Interviewer: The target is the chemotaxis protein CheE from Brevundimonas: MTAPVKTTITSGTAVGTGEGATAVKVVSSLSKKMAEPGGLTVAAIERRSHERLLSHKHDAMQSVERAVSELEQRTARAMAEPDPELYRITSQMLDLAGFFDTGPLYDAGYSLCELLDVMQSRGRWSPDTVRVHVRALRLILKDDCQLTPHSTSLMEGLRAVLEHARKS

The starting nanobody, numbered sequentially along its chain, is: QVKLEESGGGLVQAGRSLRLSCAASEHLDSYFRVGWFRQAPGKERESVAVIFGRGGITSYADSVKGRFTISRDNAKKTLYLQMNSLKPEDTAVYYCAAEPRGSRGFSSWGQGTQVTVSS

A model of the two together, with the target as the first chain:
Amino acid sequence: MTAPVKTTITSGTAVGTGEGATAVKVVSSLSKKMAEPGGLTVAAIERRSHERLLSHKHDAMQSVERAVSELEQRTARAMAEPDPELYRITSQMLDLAGFFDTGPLYDAGYSLCELLDVMQSRGRWSPDTVRVHVRALRLILKDDCQLTPHSTSLMEGLRAVLEHARKS
Amino acid sequence: QVKLEESGGGLVQAGRSLRLSCAASEHLDSYFRVGWFRQAPGKERESVAVIFGRGGITSYADSVKGRFTISRDNAKKTLYLQMNSLKPEDTAVYYCAAEPRGSRGFSSWGQGTQVTVSS
Repeated sequence: MTAPVKTTITSGTAVGTGEGATAVKVVSSLSKKMAEPGGLTVAAIERRSHERLLSHKHDAMQSVERAVSELEQRTARAMAEPDPELYRITSQMLDLAGFFDTGPLYDAGYSLCELLDVMQSRGRWSPDTVRVHVRALRLILKDDCQLTPHSTSLMEGLRAVLEHARKS
Repeated sequence: QVKLEESGGGLVQAGRSLRLSCAASEHLDSYFRVGWFRQAPGKERESVAVIFGRGGITSYADSVKGRFTISRDNAKKTLYLQMNSLKPEDTAVYYCAAEPRGSRGFSSWGQGTQVTVSS
């Protein structure tokens, strides 16, 4: 059970939900080649693994940027009816955002999915509340997903919107 | 944590259909999302189909849209994947997965079931 390949990969293969998540397939499974090769030191292996992680993070965040842009494009139009692509785009973004610990970005996307679910369940559609969420995603992404007083305030606002939607 | 167990995989000819089942130890509509994933030999695991929340909105990978249908029977605690018009490219191990509310990603996974599509 302690075989790093088994435990880490099966737990970490939740990361296989997106290409970026899967691509960062757990370095620990590969690093178990402590069975030694003569080629690489532990420090060099760790450095190479870190470099690959940064490259995958960069690619994943480019995909997140595209997702937020698509959400902005779709929500800038008049939305007389719910757009099922909003769920799809946000879900794919969450797969990437969850893997790299994007803090408030993940939480805002999660709130958007919850909002869409509540609105569908109640047969109500409020495009303005969707636009508020998409704007928050953009602002958080622009601030490099940092947890700041600004992003905290954004998240408090999203929580209030969602709570109101759940109660109305 | 929910326990998930897939069944229904096997060898099937291209163009035919197969239905996968995932038995769960808990009701699935209380989870943020539940879904099917697959991993082909030499490839990374990918999302195939997902059901969100209580409302049950579904999402599909482009490669399976129109051919595969995800469904959920909450009373039977079972998630399904109906796979029609199967192609050799659909050959993979298929996994059932669940994301609890508040989790940052799918944290519960089944052991997987092999689907092999012969030409």

Designer: All the structures and effects on binding discussed here are computed predictions, not measurements.

Interviewer: What does R33H/G53K/I57Q do to the nanobody?

Designer: It is predicted to weaken binding greatly. In the parent, meaning the best design so far, R33 hydrogen-bonds to the target's S91 and forms a salt bridge with its D95. G53 grazes target D117, and I57 rests against target Y87 and Q120. Histidine is shorter than arginine and mostly neutral, so it probably loses the bridge, but this candidate has no reliable pose to confirm that.

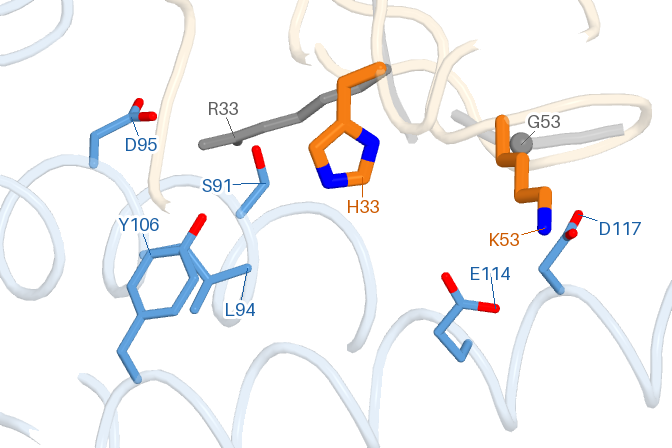
R33H and G53K are overlaid on the parent's pose near target S91, D95 and D117, with old side chains gray, new ones orange and target residues blue. Throughout, dashed lines are the polar contacts of just the one model drawn; the text follows the consensus of the predictions, so the two can differ.

Interviewer: How about R33N/R54F/R104Y?

Designer: That comes out far behind in the prediction. The parent's R104 pairs with the target's acidic D101 and D107, while the R54 backbone bonds to target D117. The new contacts are uncertain, but neutral residues at 33 and 104 cannot supply the salt bridges this acidic surface seems to favor.

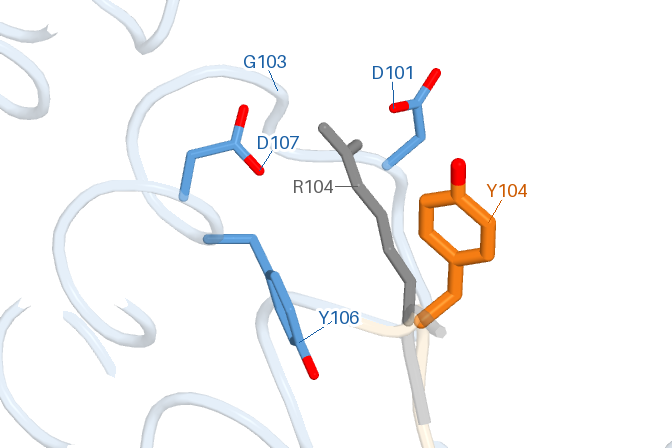
R104Y is laid onto the parent's pose beside target D101, Y106 and D107.

Interviewer: And F52Y/G55L/F106W?

Designer: It is expected to hurt. Binder F52 lies against target Y87, the G55 backbone bonds to target D117 and Q120, and F106 only brushes target D95. Each replacement is larger, so crowding is plausible, although the candidate cannot be placed with confidence.

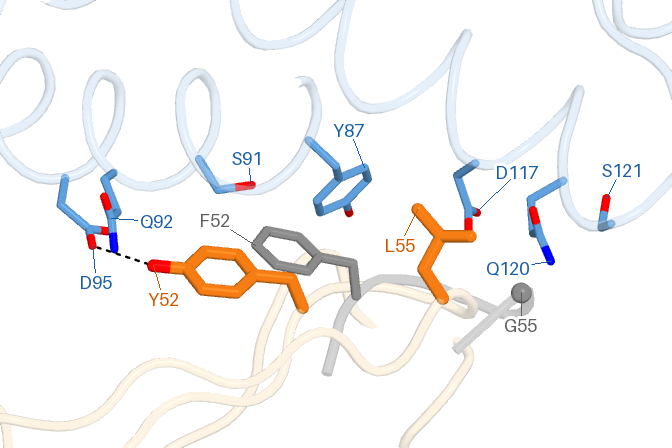
F52Y and G55L appear with target Y87, D117 and Q120.

Interviewer: What happens with G55K/I57G/F106E?

Designer: It underperforms badly in silico, with no dependable pose. Glycine at 57 removes the side chain that meets target Y87 and Q120, and lysine at 55 may strain the bonded backbone there. Glutamate at 106 could also put a negative charge near target D95.

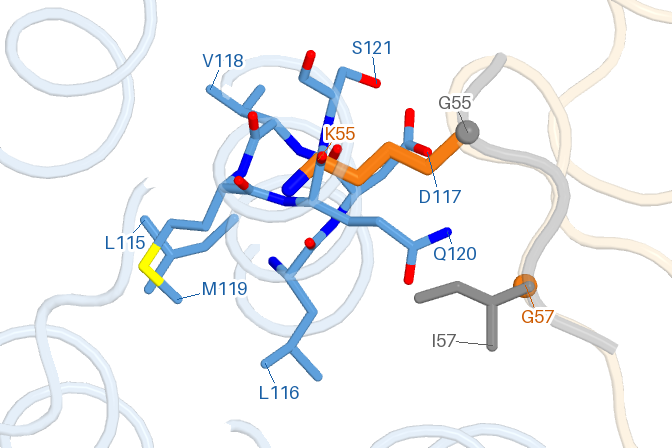
G55K and I57G are superimposed on the parent's pose near target D117 and Q120.

Interviewer: Where does R33K/S59Q/R101E land?

Designer: Behind the parent in the prediction. Binder R101 forms a salt bridge with target E114, which a glutamate would likely repel. Lysine keeps the charge at 33 but may not reproduce arginine's hydrogen bonds, and glutamine needs more room where S59 touches target R88. Without a trustworthy pose, these remain inferences.

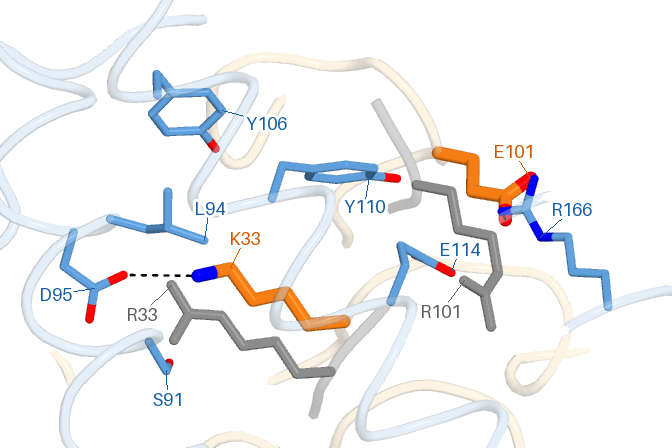
R33K and R101E are shown with target S91, D95 and E114.

Interviewer: What about R33D/R101K/R104S?

Designer: That is expected to reduce affinity sharply. The binding geometry is unresolved, but aspartate at 33 would face target D95 with a like charge, and serine at 104 cannot form salt bridges with target D101 and D107. Lysine at 101 at least retains a charge suited to target E114.

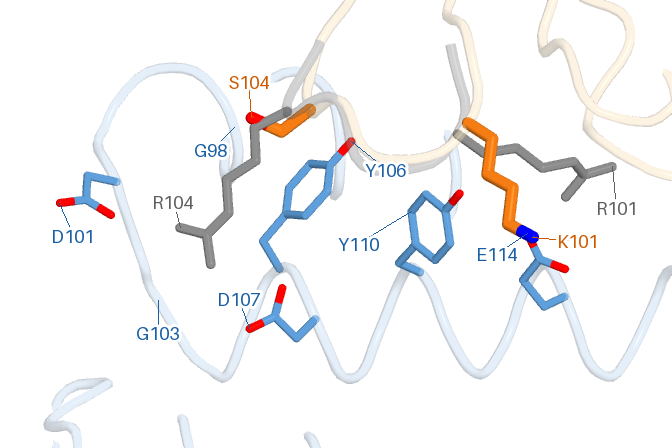
R104S and R101K are mapped onto the parent's pose near target D101, D107 and E114.

Interviewer: How does F52V/I57L/G105R fare?

Designer: It is predicted to strengthen binding greatly, and becomes the parent. V52 keeps the phenylalanine's contact with target Y87 and adds D117. L57 still meets target Y87 and Q120, now also reaching L116 and D117 and bonding to Q120 through its backbone. Where G105 grazed target Y106, R105 has no lasting contact.

As the pose shifts, binder S59 and R101 gain hydrogen bonds to target Q92 and Y110 respectively, while G55 loses its bond to Q120. The reshaped hydrophobic pair may seat the CDR2 loop better against the target's helices, but no mutation is tested alone.

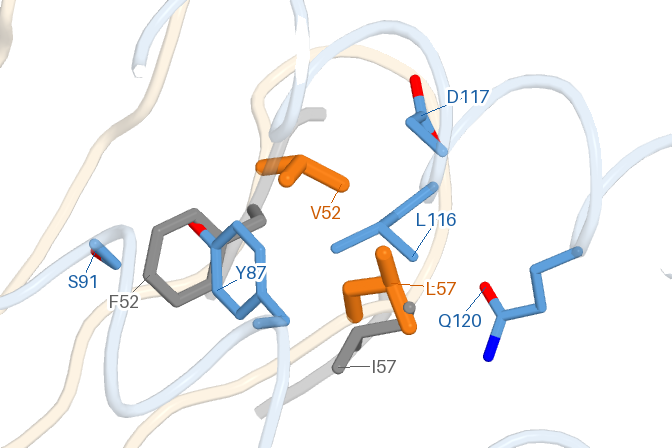
I57L and F52V are drawn with target Y87, L116, D117 and Q120.

Interviewer: On that parent, what does F32K/G55N/R105S do?

Designer: It falls far behind in the prediction. Binder F32 sits among target L94, Y110, C113 and E114, a patch with considerable nonpolar surface. Lysine probably fills it poorly, and asparagine may disturb the backbone bond from 55 to target D117, though no credible pose emerges.

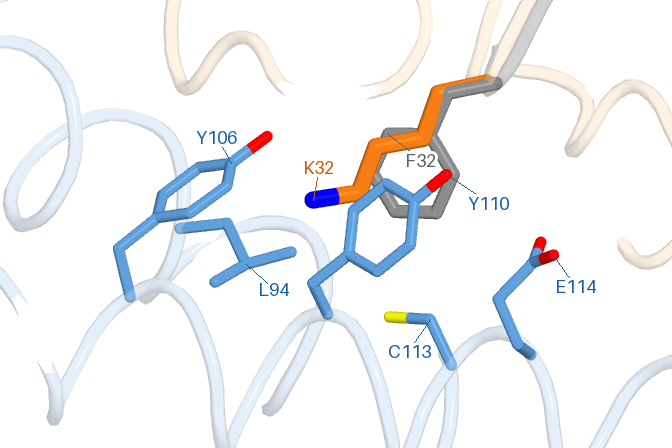
F32K is overlaid on the parent's pose among target L94, Y110, C113 and E114.

Interviewer: And G56A/F106L/S107N?

Designer: This is expected to hurt a great deal. The G56 backbone bonds to target Q120, whereas alanine merely rests against it. Binder position 106 still skims target D95, and 107 still has no stable contact. The pose moves, losing hydrogen bonds from G55, S59 and R101 to target D117, Q92 and Y110. Perhaps even an added methyl group unsettles this loop.

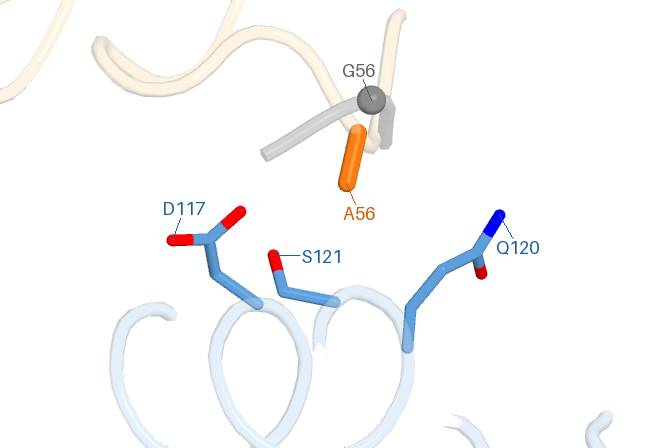
G56A is shown beside target D117, Q120 and S121.

Interviewer: What is the result for G55N/R104Y/F106L?

Designer: Binding is predicted to weaken substantially. Tyrosine might preserve R104's contact with target Y106, but not its salt bridges to D101 and D107. The other mutations alter a backbone bonded to target D117 and a glancing contact with D95. The pose is too uncertain to separate their effects.

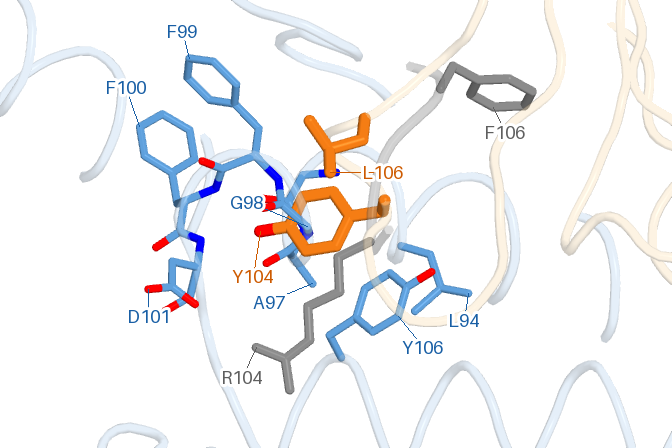
R104Y and F106L are laid onto the parent's pose near target L94, D101 and Y106.

Interviewer: How about I51V/G55A/L57F?

Designer: It underperforms by a wide margin in silico. F57 keeps contact with target Y87 and Q120, but loses leucine's reach to L116 and D117 and its backbone bond to Q120. A55 retains the bond to target D117 and touches Q120, while V51 loses a faint contact with Y87. In the shifted pose, binder V52 gains a backbone bond to target Y87 but leaves D117, and R33 loses a bond to target S91. The ring at 57 may fit less well than leucine.

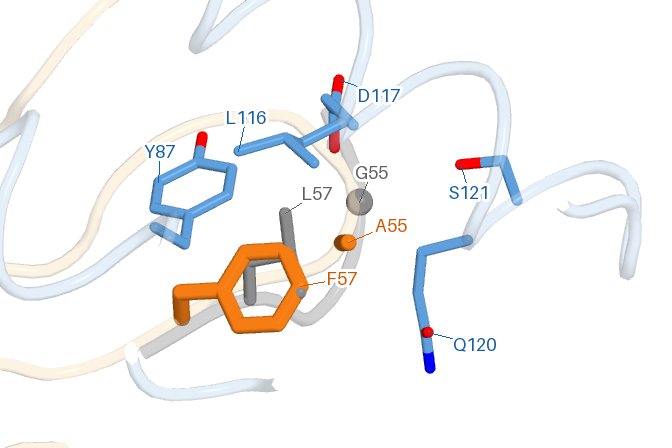
L57F and G55A appear with target Y87, L116, D117 and Q120.

Interviewer: What comes of F32W/E99M/F106H?

Designer: A large drop in expected affinity. W32 hydrogen-bonds to target Y110 and E114 but gives up phenylalanine's packing against L94 and C113. M99 trades glutamate's bond to target Y106 for a backbone bond to Y110, and H106 has no persistent contact. Binder R33 picks up target L94 and Y110, while V52 leaves D117 and S59 leaves R88 and Q92. The new bonds apparently do not repay those losses.

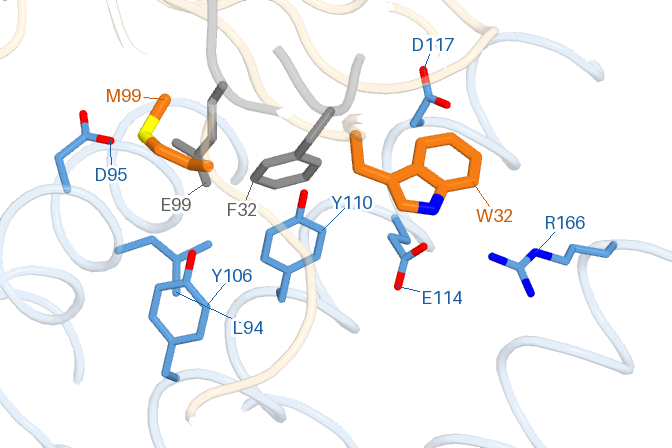
F32W and E99M are drawn with target L94, Y106, Y110 and E114.

Interviewer: And D29E/S30D/E99Q?

Designer: It comes out ahead in the prediction and is the new parent. Binder positions 29 and 30 make no stable target contact before or after. Q99 keeps the hydrogen bond to target Y106 while removing a negative charge near target D95. That may explain the gain, since methionine removed the charge but lost the bond, though the mutation is not isolated.

The pose adjusts too. Binder G102 bonds to target Y110 and R104 to the backbone of target G103, while R104 loses D101, R101 loses its bond to Y110, and L57 leaves D117.

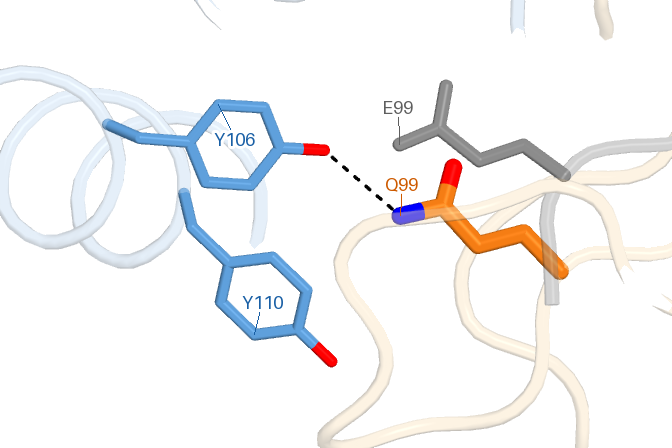
E99Q is shown with target Y106 and Y110.

Interviewer: From there, what does V52F/G55R/R105G do?

Designer: It is predicted to weaken binding markedly. F52 touches target Y87 and C113 instead of Y87 and D117. R55 lies against target Q120 and S121 without glycine's bond to D117, and G105 just grazes target Y106. Binder R54 also loses its bond to D117, and S59 its bond to Q92, suggesting a loosened CDR2.

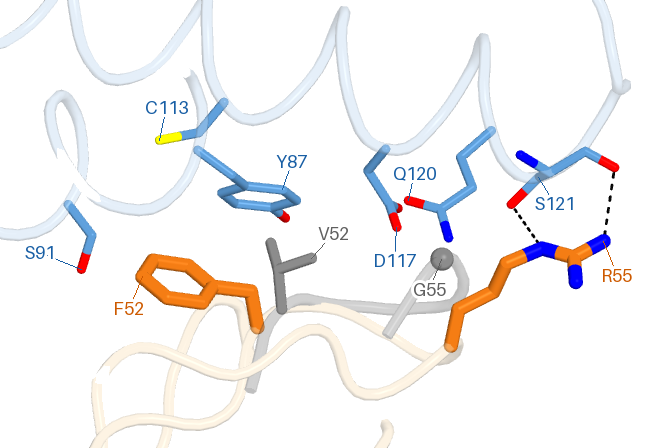
V52F and G55R appear with target Y87, C113, D117 and Q120.

Interviewer: What about G55L/S59G/R101Y?

Designer: That trails far behind in the prediction, with a different pose altogether. L55 meets target V15 and Y106 instead of D117. G59 barely reaches target T7, where serine engaged Y87, R88 and Q92. Y101 rests on target L94 and D95, replacing salt bridges to E114 and D117. The old contacts probably help set the binder's orientation.

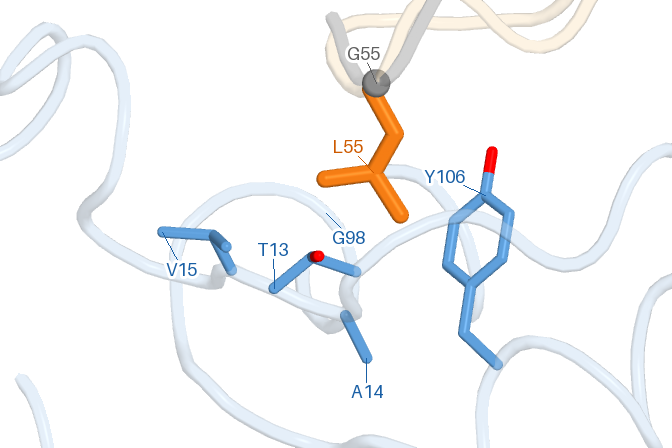
G55L is shown near target V15 and Y106, with the parent laid onto the candidate's pose.

Interviewer: How does V52R/R54Y/S103V compare?

Designer: It is expected to hurt considerably, and its placement is unclear. Arginine may be too long for the space V52 occupies by target Y87 and D117. Binder R54 bonds through its backbone and S103 only skims target Y106 and Y110, so their contacts explain little.

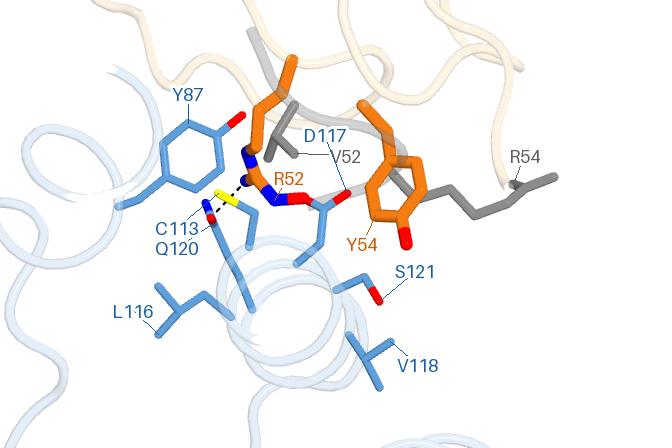
V52R and R54Y are drawn with target Y87, C113 and D117.

Interviewer: And F32Y/G53A/G102V?

Designer: It strongly underperforms in silico. Tyrosine adds a hydroxyl where F32 nestles against target L94 and C113. Binder G53 lies just beside target D117, and the G102 backbone bonds to target Y110, so side chains there could crowd the interface. No convincing pose is available to check this.

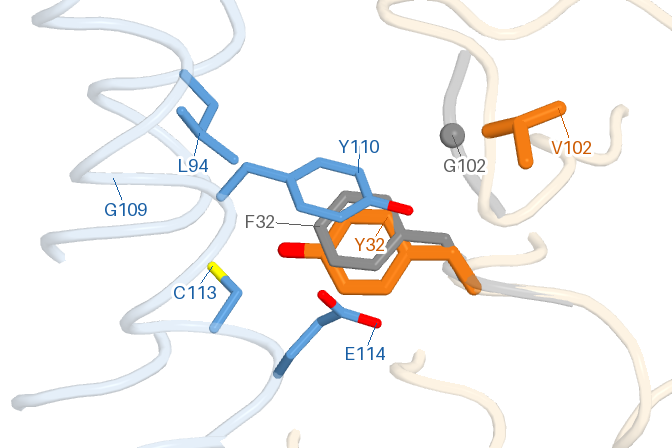
F32Y and G102V are overlaid on the parent's pose near target L94, Y110 and C113.

Interviewer: Which design is best overall?

Designer: The one combining F52V/I57L/G105R with D29E/S30D/E99Q. It comes out far ahead of the start in the prediction, with a confidently modelled interface.

Its sequence is: QVKLEESGGGLVQAGRSLRLSCAASEHLEDYFRVGWFRQAPGKERESVAVIVGRGGLTSYADSVKGRFTISRDNAKKTLYLQMNSLKPEDTAVYYCAAQPRGSRRFSSWGQGTQVTVSS

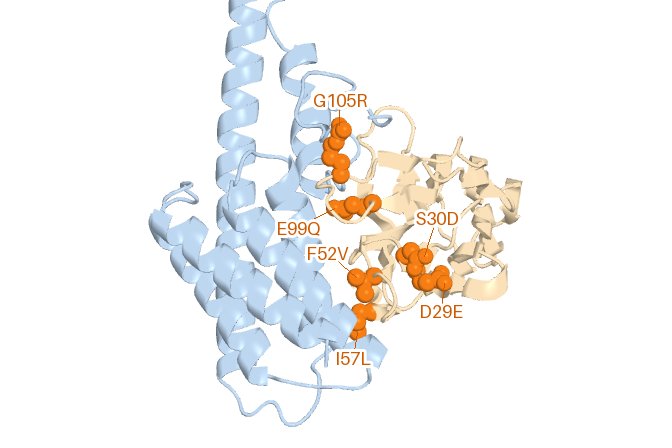
The whole complex shows the target in pale blue, the binder in pale orange and side chains that differ from the start as orange spheres.

Interviewer: What does this target want from a binder?

Designer: The predictions favor positive charges facing its acidic residues: binder R33 at target D95, R101 at E114 and D117, and R104 at D107. At binder position 99, they favor a neutral glutamine that can hydrogen-bond to target Y106 without repelling D95.

They also favor closely fitting hydrophobic side chains: phenylalanine at 32 against target L94, Y110 and C113, and valine at 52 with leucine at 57 around target Y87 and L116. A small polar serine at 59 reaches target Q92, while the backbones of 54 and 55 hold target D117.

The predictions argue against removing those salt bridges, putting bulky side chains at 52 or 57, and replacing the glycines at 53, 55, 56 or 102. Because every candidate carries several mutations, each preference for a single position remains an inference.